# Shaping a minibinder against HipA N-terminal subdomain 1

A tryptophan sits among leucines, isoleucines and alanines in the helical part of this binding site, near a loop bearing cysteines and an asparagine. The target is a bacterial HipA N-terminal subdomain 1 domain-containing protein, and the design is a 93-residue helical minibinder. All structures and binding outcomes here are computed predictions, not measurements.

Target sequence: MRKAAIYYKDFLAGILTETDDGDYTFQYDENFIAEHPKESISLTMPVQSKAYTEKRLFPFFEGLIPEGWLLDIASKNWKINPNDRMGLLLACCQNCIGAVSVQPIPNEDV

Starting binder: SMSVKEIFDLVYDLNRKLDSGDFVLEDVQKLQAQILEAHVPYMDDEGSAQTLRDIKSRVENGELSVAELKKHARDLIKMANMIQLAEEKARNN

Predicted starting complex, target first:
């Protein structure tokens, strides 16, 4: 299971999860819903309280992953598996991707 | 490292200018030059190194439209993130 905190315009927008079964969920943050109900991260993912669930990485996040020459460099030089879409997202989008930051959440017992 | 810090000083400045629409060619050239200087000499894959040199030439020769330059600036920021991650992994091992 891999998780990331998604920041949009410096606000925590929600949590992206890749489950152990390879499914994806996105849950908008409770405070973000209350304070920014019309500021969705994507037109395809309106702000709502119910989690989004898909079998593939959501198109919005796929759009942040490098393509072309940069994907080639990531696989050839840094040995990142180009099929590991969540891994690429976590590697390339931690800081300053327009209004978006993808902050990995370590596995930890709470 | 010192080189990753220098790269990210340029990343933060460029990202702000991309968001405001105030970026210029020099802002992209500075980040690209710093990545090339600090990182390319240590790349194991010559094909990757040549790709970066070719792209640098296209930027310098004015071969990119404004939209292409903006996309390239975003790609350089993504590359900077991967460089930072690679250096963090090296230090934690």
């Amino acid at each position: 299971m891999r998780k990331a905190a998604i920041y949009y315009k410096d606000f925590l927008a929600g949590i992206l999860t890749e489950t152990d079964d390879g499914d994806y969920t996105f849950q908008y943050d409770e405070n973000f819903i209350a304070e920014h109900p019309k500021e969705s991260i994507s037109l395809t993912m309106p702000v709502q309280s119910k989690a989004y669930t898909e079998k593939r990485l959501f198109p919005f996040f796929e759009g942040l992953i490098p393509e072309g020459w940069l994907l080639d460099i990531a696989s050839k030089n840094w040995k990142i598996n180009p099929n590991d879409r969540m891994g690429l997202l976590l590697a390339c989008c931690q800081n300053c991707i327009g209004a978006v930051s993808v902050q990995p959440i370590p596995n930890e017992d709470v | 490292s010192m080189s990753v810090k220098e790269i990210f000083d340029l990343v933060y400045d460029l990202n702000r200018k991309l968001d405001s629409g105030d970026f210029v060619l020099e802002d992209v050239q500075k980040l690209q030059a710093q990545i090339l200087e600090a990182h390319v000499p240590y790349m194991d894959d010559e094909g990757s190194a040549q790709t970066l040199r070719d792209i640098k030439s296209r930027v310098e020769n004015g071969e990119l439209s404004v939209a292409e330059l903006k996309k390239h600036a975003r790609d350089l920021i993504k590359m900077a993130n991967m460089i930072q991650l690679a250096e963090e992994k090296a230090r934690n091992n």

The binder's fourth helix runs across the site, its third lies against target Trp69 and Ile73, and its first meets the target loop at Asn95 and Cys96. Every mutation is in the binder, and each variant is compared with the parent, the best design up to that point.

## The cysteine-rich loop and the central helix

What does V11M do in helix 1, where Val11 touches target Cys96?

Result: It is predicted to boost binding greatly, and the variant becomes the parent. Met11 has no lasting contact with the target, but binder Tyr12 and Asn15 shift from target Cys96 to Ile97, and binder Met43 reaches target Trp78. The benefit may be indirect, through how the helices settle.

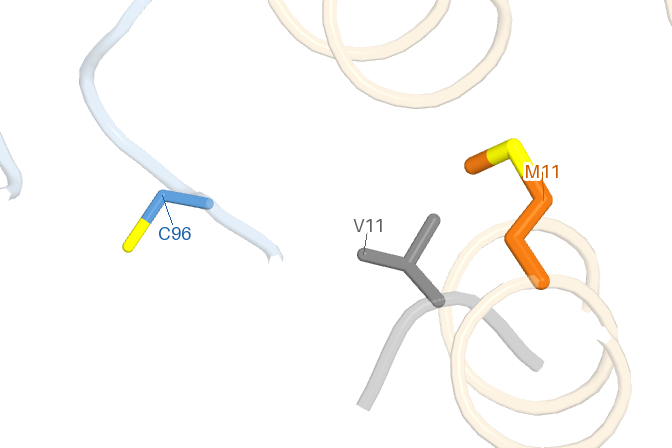
V11M near target Cys96, with the old side chain gray, the new one orange and target residues blue. Here and below, any dashes link polar atoms that lie close in one sampled model; the text follows the consensus of the predictions, so the two can differ.

How does K78E/M82L/I83Q fare in helix 4? Binder Lys78 hydrogen-bonds to the target's Leu64 backbone and touches Pro66 and Cys92. Binder Met82 lies among target Leu70, Ala74, Trp78, Ala91 and Cys92, and binder Ile83 meets that same tryptophan.

Result: Predicted binding is about unchanged, and the parent stays. Glu78 keeps only target Cys92, and Leu82 loses target Leu70. New hydrogen bonds, from Gln83 to target Trp78 and from binder Arg74 to the target's Gly63 backbone, may offset these losses.

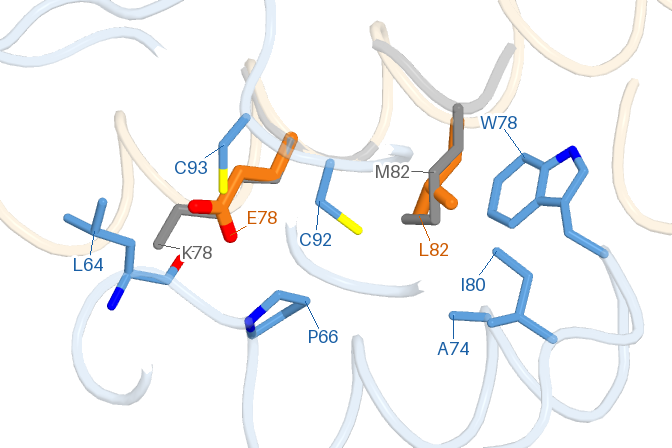
M82L and K78E, with target Leu64, Pro66, Trp78 and Cys92.

What follows from D45Y/K78H/N81L? Besides Lys78, this replaces the binder's loop residue Asp45, which touches target Lys76 and Asn77, and its helix 4 residue Asn81, which hydrogen-bonds to target Asn95 and the backbone at Cys92 and Asn95.

Result: The variant is predicted to diminish binding sharply, and it cannot be placed reliably on the target. Leucine's side chain cannot form hydrogen bonds, which may matter, but any of the mutations could be responsible.

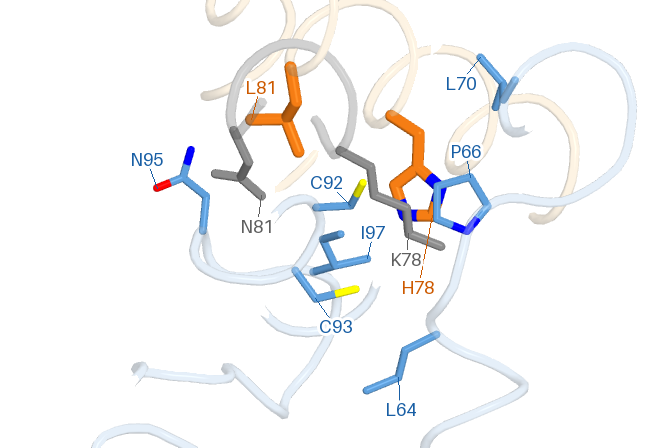
K78H and N81L, with target Leu64, Pro66, Cys92 and Asn95.

And N81S alone, which puts a smaller polar group where asparagine bonds to the target loop?

Result: Modelled binding holds about level, and the parent is kept. Ser81 gives up the backbone bonds but still touches target Cys92 and hydrogen-bonds to Asn95, suggesting that a small polar side chain can suffice.

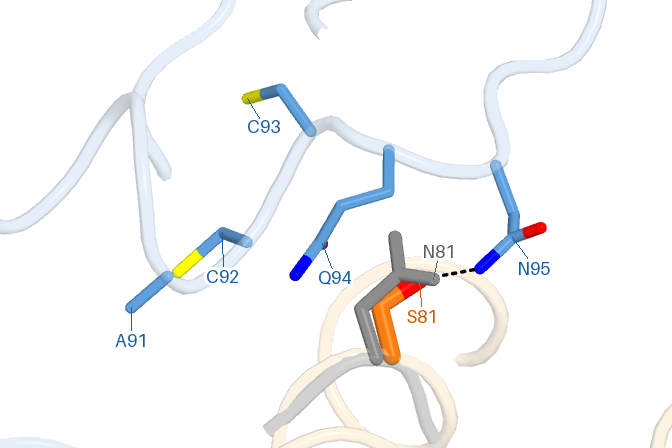
N81S beside target Cys92, Gln94 and Asn95.

## The tryptophans and their surroundings

What happens with D44N/L76H/A86L? The backbone of binder loop residue Asp44 bonds to target Asn77, while Leu76 and Ala86 in helix 4 only graze target Trp69 and Trp78, respectively.

Result: Together they are predicted to diminish binding greatly. Yet Asn44 adds a bond to the target's Asn77 backbone, and Leu86 rests on target Trp78. Binder Asp45 loses target Lys76 and binder Thr51 loses target Ile73, but the contacts do not clearly explain so large a drop.

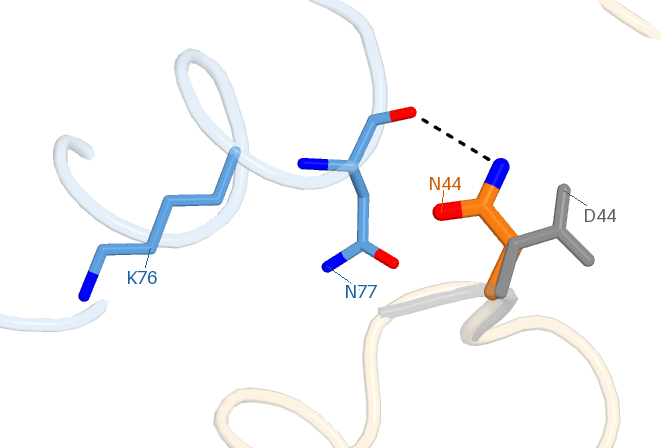
D44N beside target Lys76 and Asn77.

What is the effect of T51L in helix 3, where Thr51 lies against target Trp69 and Ile73?

Result: This mutation alone is predicted to diminish binding severely, leaving no dependable bound arrangement. Leucine suits those neighbours chemically, so its greater bulk is a plausible cause.

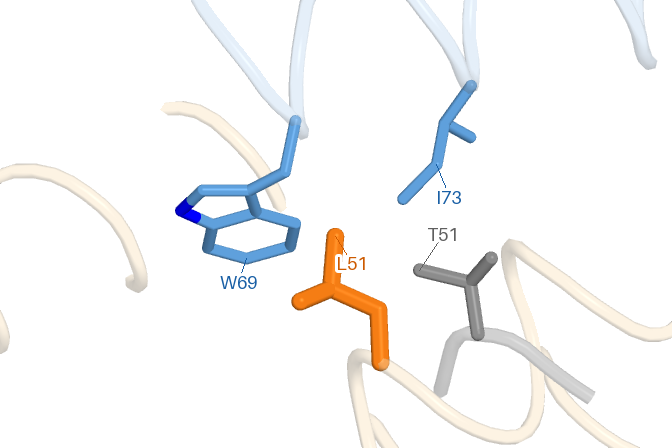
T51L beside target Trp69 and Ile73.

How about I77M, at a helix 4 position touching target Ile97?

Result: Little changes in predicted binding, so the parent stands. Met77 keeps target Ile97 and reaches Asn95. The position seems to accept different nonpolar shapes.

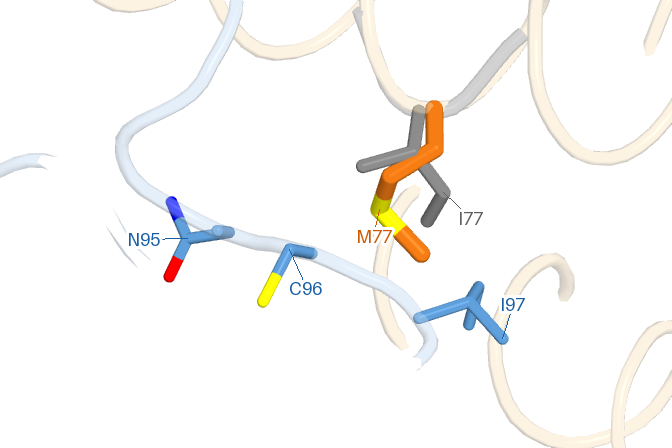
I77M with target Asn95, Cys96 and Ile97.

What comes of D19T/I55K/M79R? Asp19 in helix 1 brushes target Ile97, Ile55 in helix 3 meets target Trp69, and Met79 in helix 4 touches target Trp69, Leu70 and Trp78.

Result: Predicted binding is greatly diminished, and no trustworthy placement emerges. Putting charges against this nonpolar surface is probably costly, though the mutations are not tested separately.

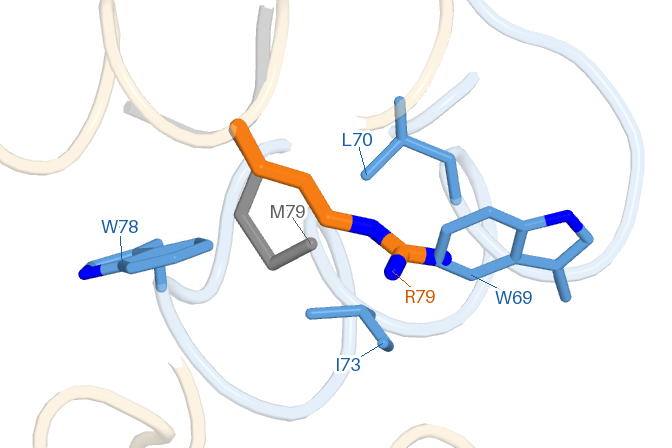
M79R laid onto the parent's pose, with target Trp69, Leu70, Ile73 and Trp78.

How does the design respond to S48Y/D75L/N81T? Ser48 in helix 3 touches target Ile73, Asp75 in helix 4 touches target Leu70, and binder Asn81 bonds to the target loop.

Result: The set is predicted to diminish binding steeply, and the binder sits differently. Tyr48 meets target Trp69, Leu75 hardly reaches target Leu70, and Thr81 bonds to the target's Leu64 backbone instead of Asn95. The bulky tyrosine may drive the rearrangement.

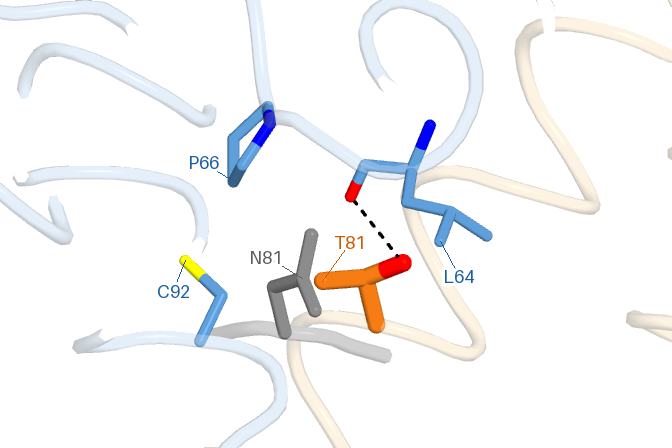
N81T with target Leu64, Pro66 and Cys92, the parent laid onto the new pose.

What does K5E/L31Q/M79L bring? Lys5 in helix 1 and Leu31 in helix 2 make no consistent target contact, while binder Met79 lies among target Trp69, Leu70 and Trp78.

Result: The variant is predicted to boost binding and becomes the parent. Leu79 keeps target Leu70 and Trp78 but leaves Trp69, which binder Leu52 and Asp75 now touch. Binder Ala86 also settles against target Trp78. Leucine may let its neighbours fit better, although the other two mutations could contribute.

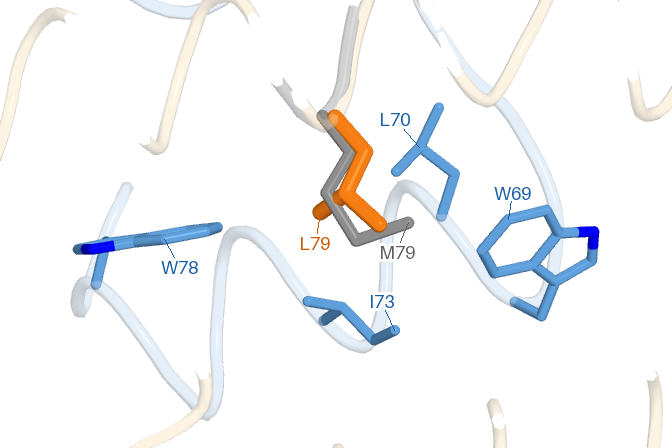
M79L among target Trp69, Leu70, Ile73 and Trp78.

Where does Y12I/D45Q/I55T lead? Binder Tyr12 touches target Ile97, and binder Ile55 touches target Trp69. Binder Asp45 meets target Lys76 and Asn77, bonding to the latter through its own backbone.

Result: These mutations are predicted to diminish binding heavily. Ile12 retains its contact, but Gln45 loses target Lys76 and the backbone bond, and both Thr55 and binder Asp75 lose target Trp69. Poorer coverage of the target's helical face is a likely reason.

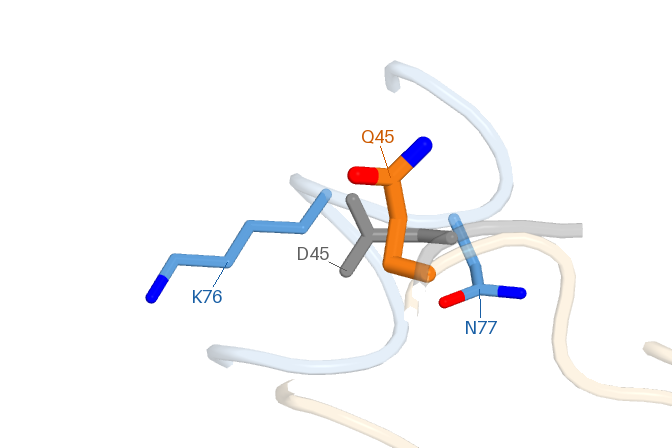
D45Q beside target Lys76 and Asn77.

## The nonpolar pocket and its rim

What happens with M11V/I77V/M82F? Binder Met11 lacks a regular target partner, binder Ile77 touches target Ile97, and binder Met82 occupies the pocket formed by target Leu70, Ala74, Trp78, Ala91 and Cys92.

Result: A boost in binding is predicted, and this variant is carried forward. Phe82 keeps methionine's partners and adds target Pro66, Ile80 and Leu88, while the valines behave like their predecessors. The ring probably fills the pocket more fully, though no variant isolates it. Met11 appears dispensable in this setting.

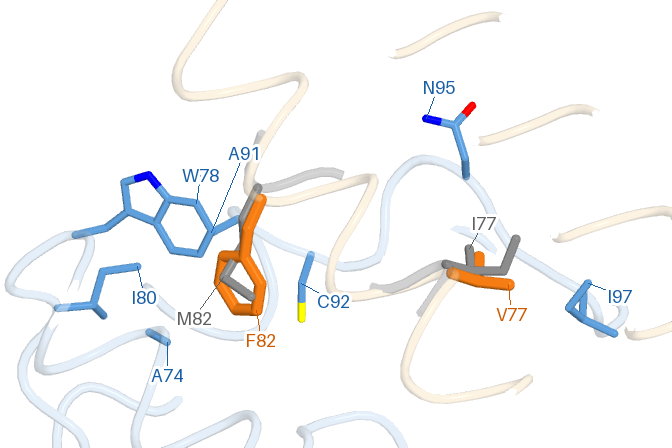
M82F and I77V, with target Trp78, Ile80, Cys92 and Ile97.

How does Y12V/M43H/L52I fare? Binder Tyr12 meets target Ile97, binder loop residue Met43 meets target Trp78, and Leu52 in helix 3 spans target Trp69 and Ile73.

Result: It is predicted to diminish binding greatly. Val12 keeps its partner and His43 adds target Asn77, but Ile52 loses target Trp69 and binder Leu79 loses target Trp78. Looser packing around both tryptophans may be responsible.

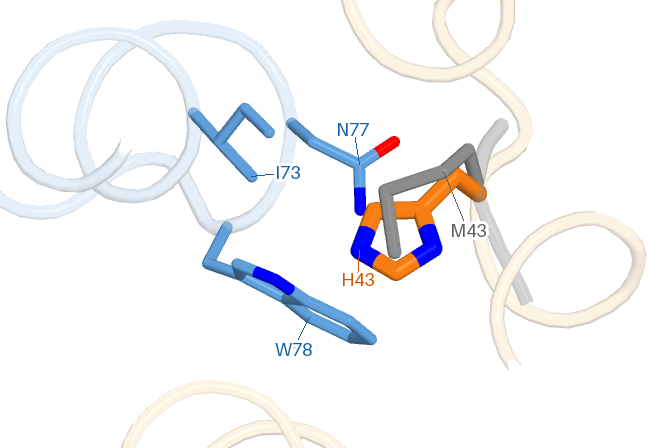
M43H with target Ile73, Asn77 and Trp78.

What about Q84R, where Gln84 in helix 4 hydrogen-bonds to target Asn95?

Result: The mutation is predicted to diminish binding. Arg84 still bonds to target Asn95, and binder Tyr12 joins it, but binder Asn81 loses its bond to that side chain. The longer, charged residue may disturb the local network.

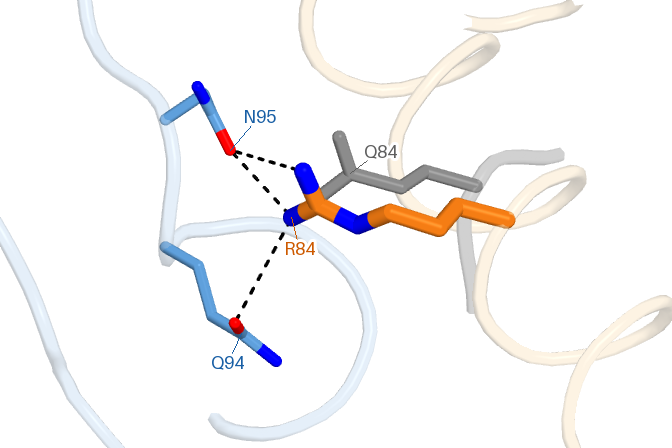
Q84R beside target Gln94 and Asn95.

What does F8H/K78V/L85W do? Phe8 in helix 1 touches target Asn95, binder Lys78 bonds to the target's Leu64 backbone and touches Cys92, and Leu85 in helix 4 meets target Ala91.

Result: Binding is sharply diminished in the prediction. Val78 and Trp85 gain nonpolar contacts, but His8 nearly leaves target Asn95, the bond to target Leu64 disappears, and binder His72 stops hydrogen-bonding to target Trp69. These losses may add up, although the K78E variant gave up the Leu64 bond at no net cost.

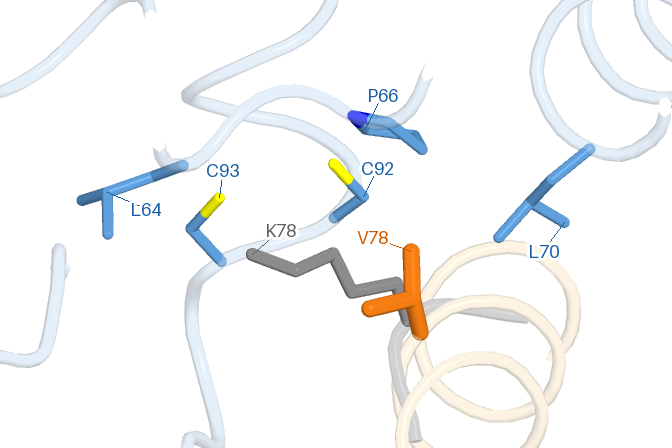
K78V with target Leu64, Pro66, Leu70 and Cys92.

What follows from D75W/K78Y/I83V in helix 4? Binder Asp75 touches target Trp69 and Leu70, binder Lys78 meets target Leu64 and Cys92, and binder Ile83 rests on target Trp78.

Result: The combination is predicted to diminish binding strongly. Trp75 extends to target Glu67 and Gly68, Tyr78 keeps the backbone bond while adding target Pro66 and Leu70, and Val83 holds its contact. However, binder Thr51 and Leu52 leave target Trp69, and binder Gln84 loses its bond to target Asn95. The large rings may crowd out helix 3.

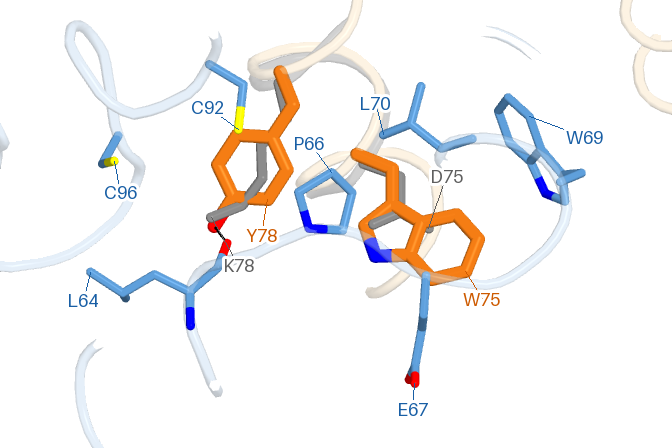
K78Y and D75W, with target Leu64, Pro66, Glu67 and Trp69.

What is the effect of Y12F, which removes the hydroxyl from the helix 1 ring touching target Ile97?

Result: Predicted binding stays much the same, and the parent is retained. Phe12 also touches target Asn95 and Cys96, and the hydroxyl seems unnecessary.

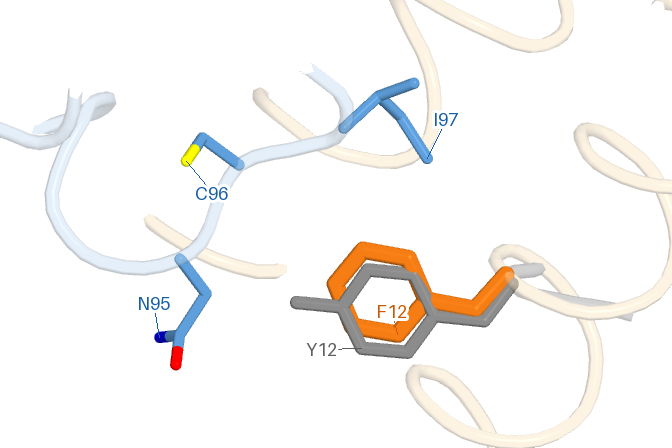
Y12F with target Asn95, Cys96 and Ile97.

## The whole interface

The best design overall is the parent produced by M11V/I77V/M82F. Relative to the start it carries K5E/L31Q/I77V/M79L/M82F, a set predicted to boost binding greatly, and its interface is modelled with confidence.

Final binder: SMSVEEIFDLVYDLNRKLDSGDFVLEDVQKQQAQILEAHVPYMDDEGSAQTLRDIKSRVENGELSVAELKKHARDLVKLANFIQLAEEKARNN

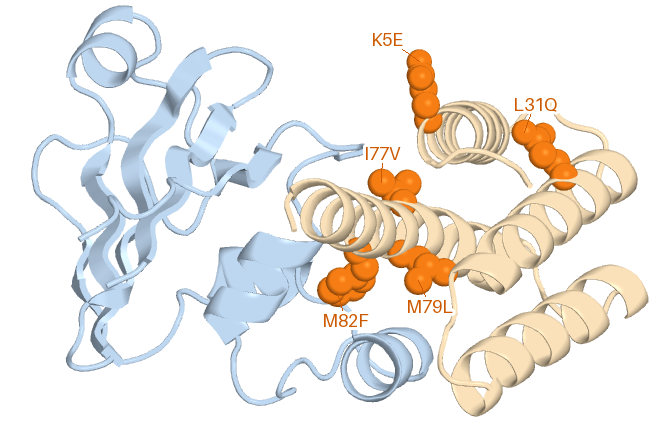
The final complex, with the target pale blue, the binder pale orange and side chains that differ from the start as orange spheres.

The predictions favor a nonpolar centre on binder helix 4: phenylalanine at 82 in the pocket beside target Trp78, and leucine at 79 against target Leu70 and Trp78, though each arrived with other mutations. Toward target Asn95, they favor neutral hydrogen-bonding side chains, with asparagine or serine at binder position 81 and glutamine over arginine at 84. They also favor keeping binder Ser48, Thr51, Leu52 and Ile55 along target Trp69 and Ile73, and binder Asp45 beside target Lys76 and Asn77. Binder position 77 accepts several nonpolar residues, and 12 accepts tyrosine or phenylalanine.

Leucine at binder position 51 is the clearest thing to avoid. Combined mutations also caution against positive charges at 55 and 79 and large rings at 48, 75 and 78. Extra contacts alone do not reliably boost predicted binding, especially when existing contacts with the target's tryptophans are lost in exchange.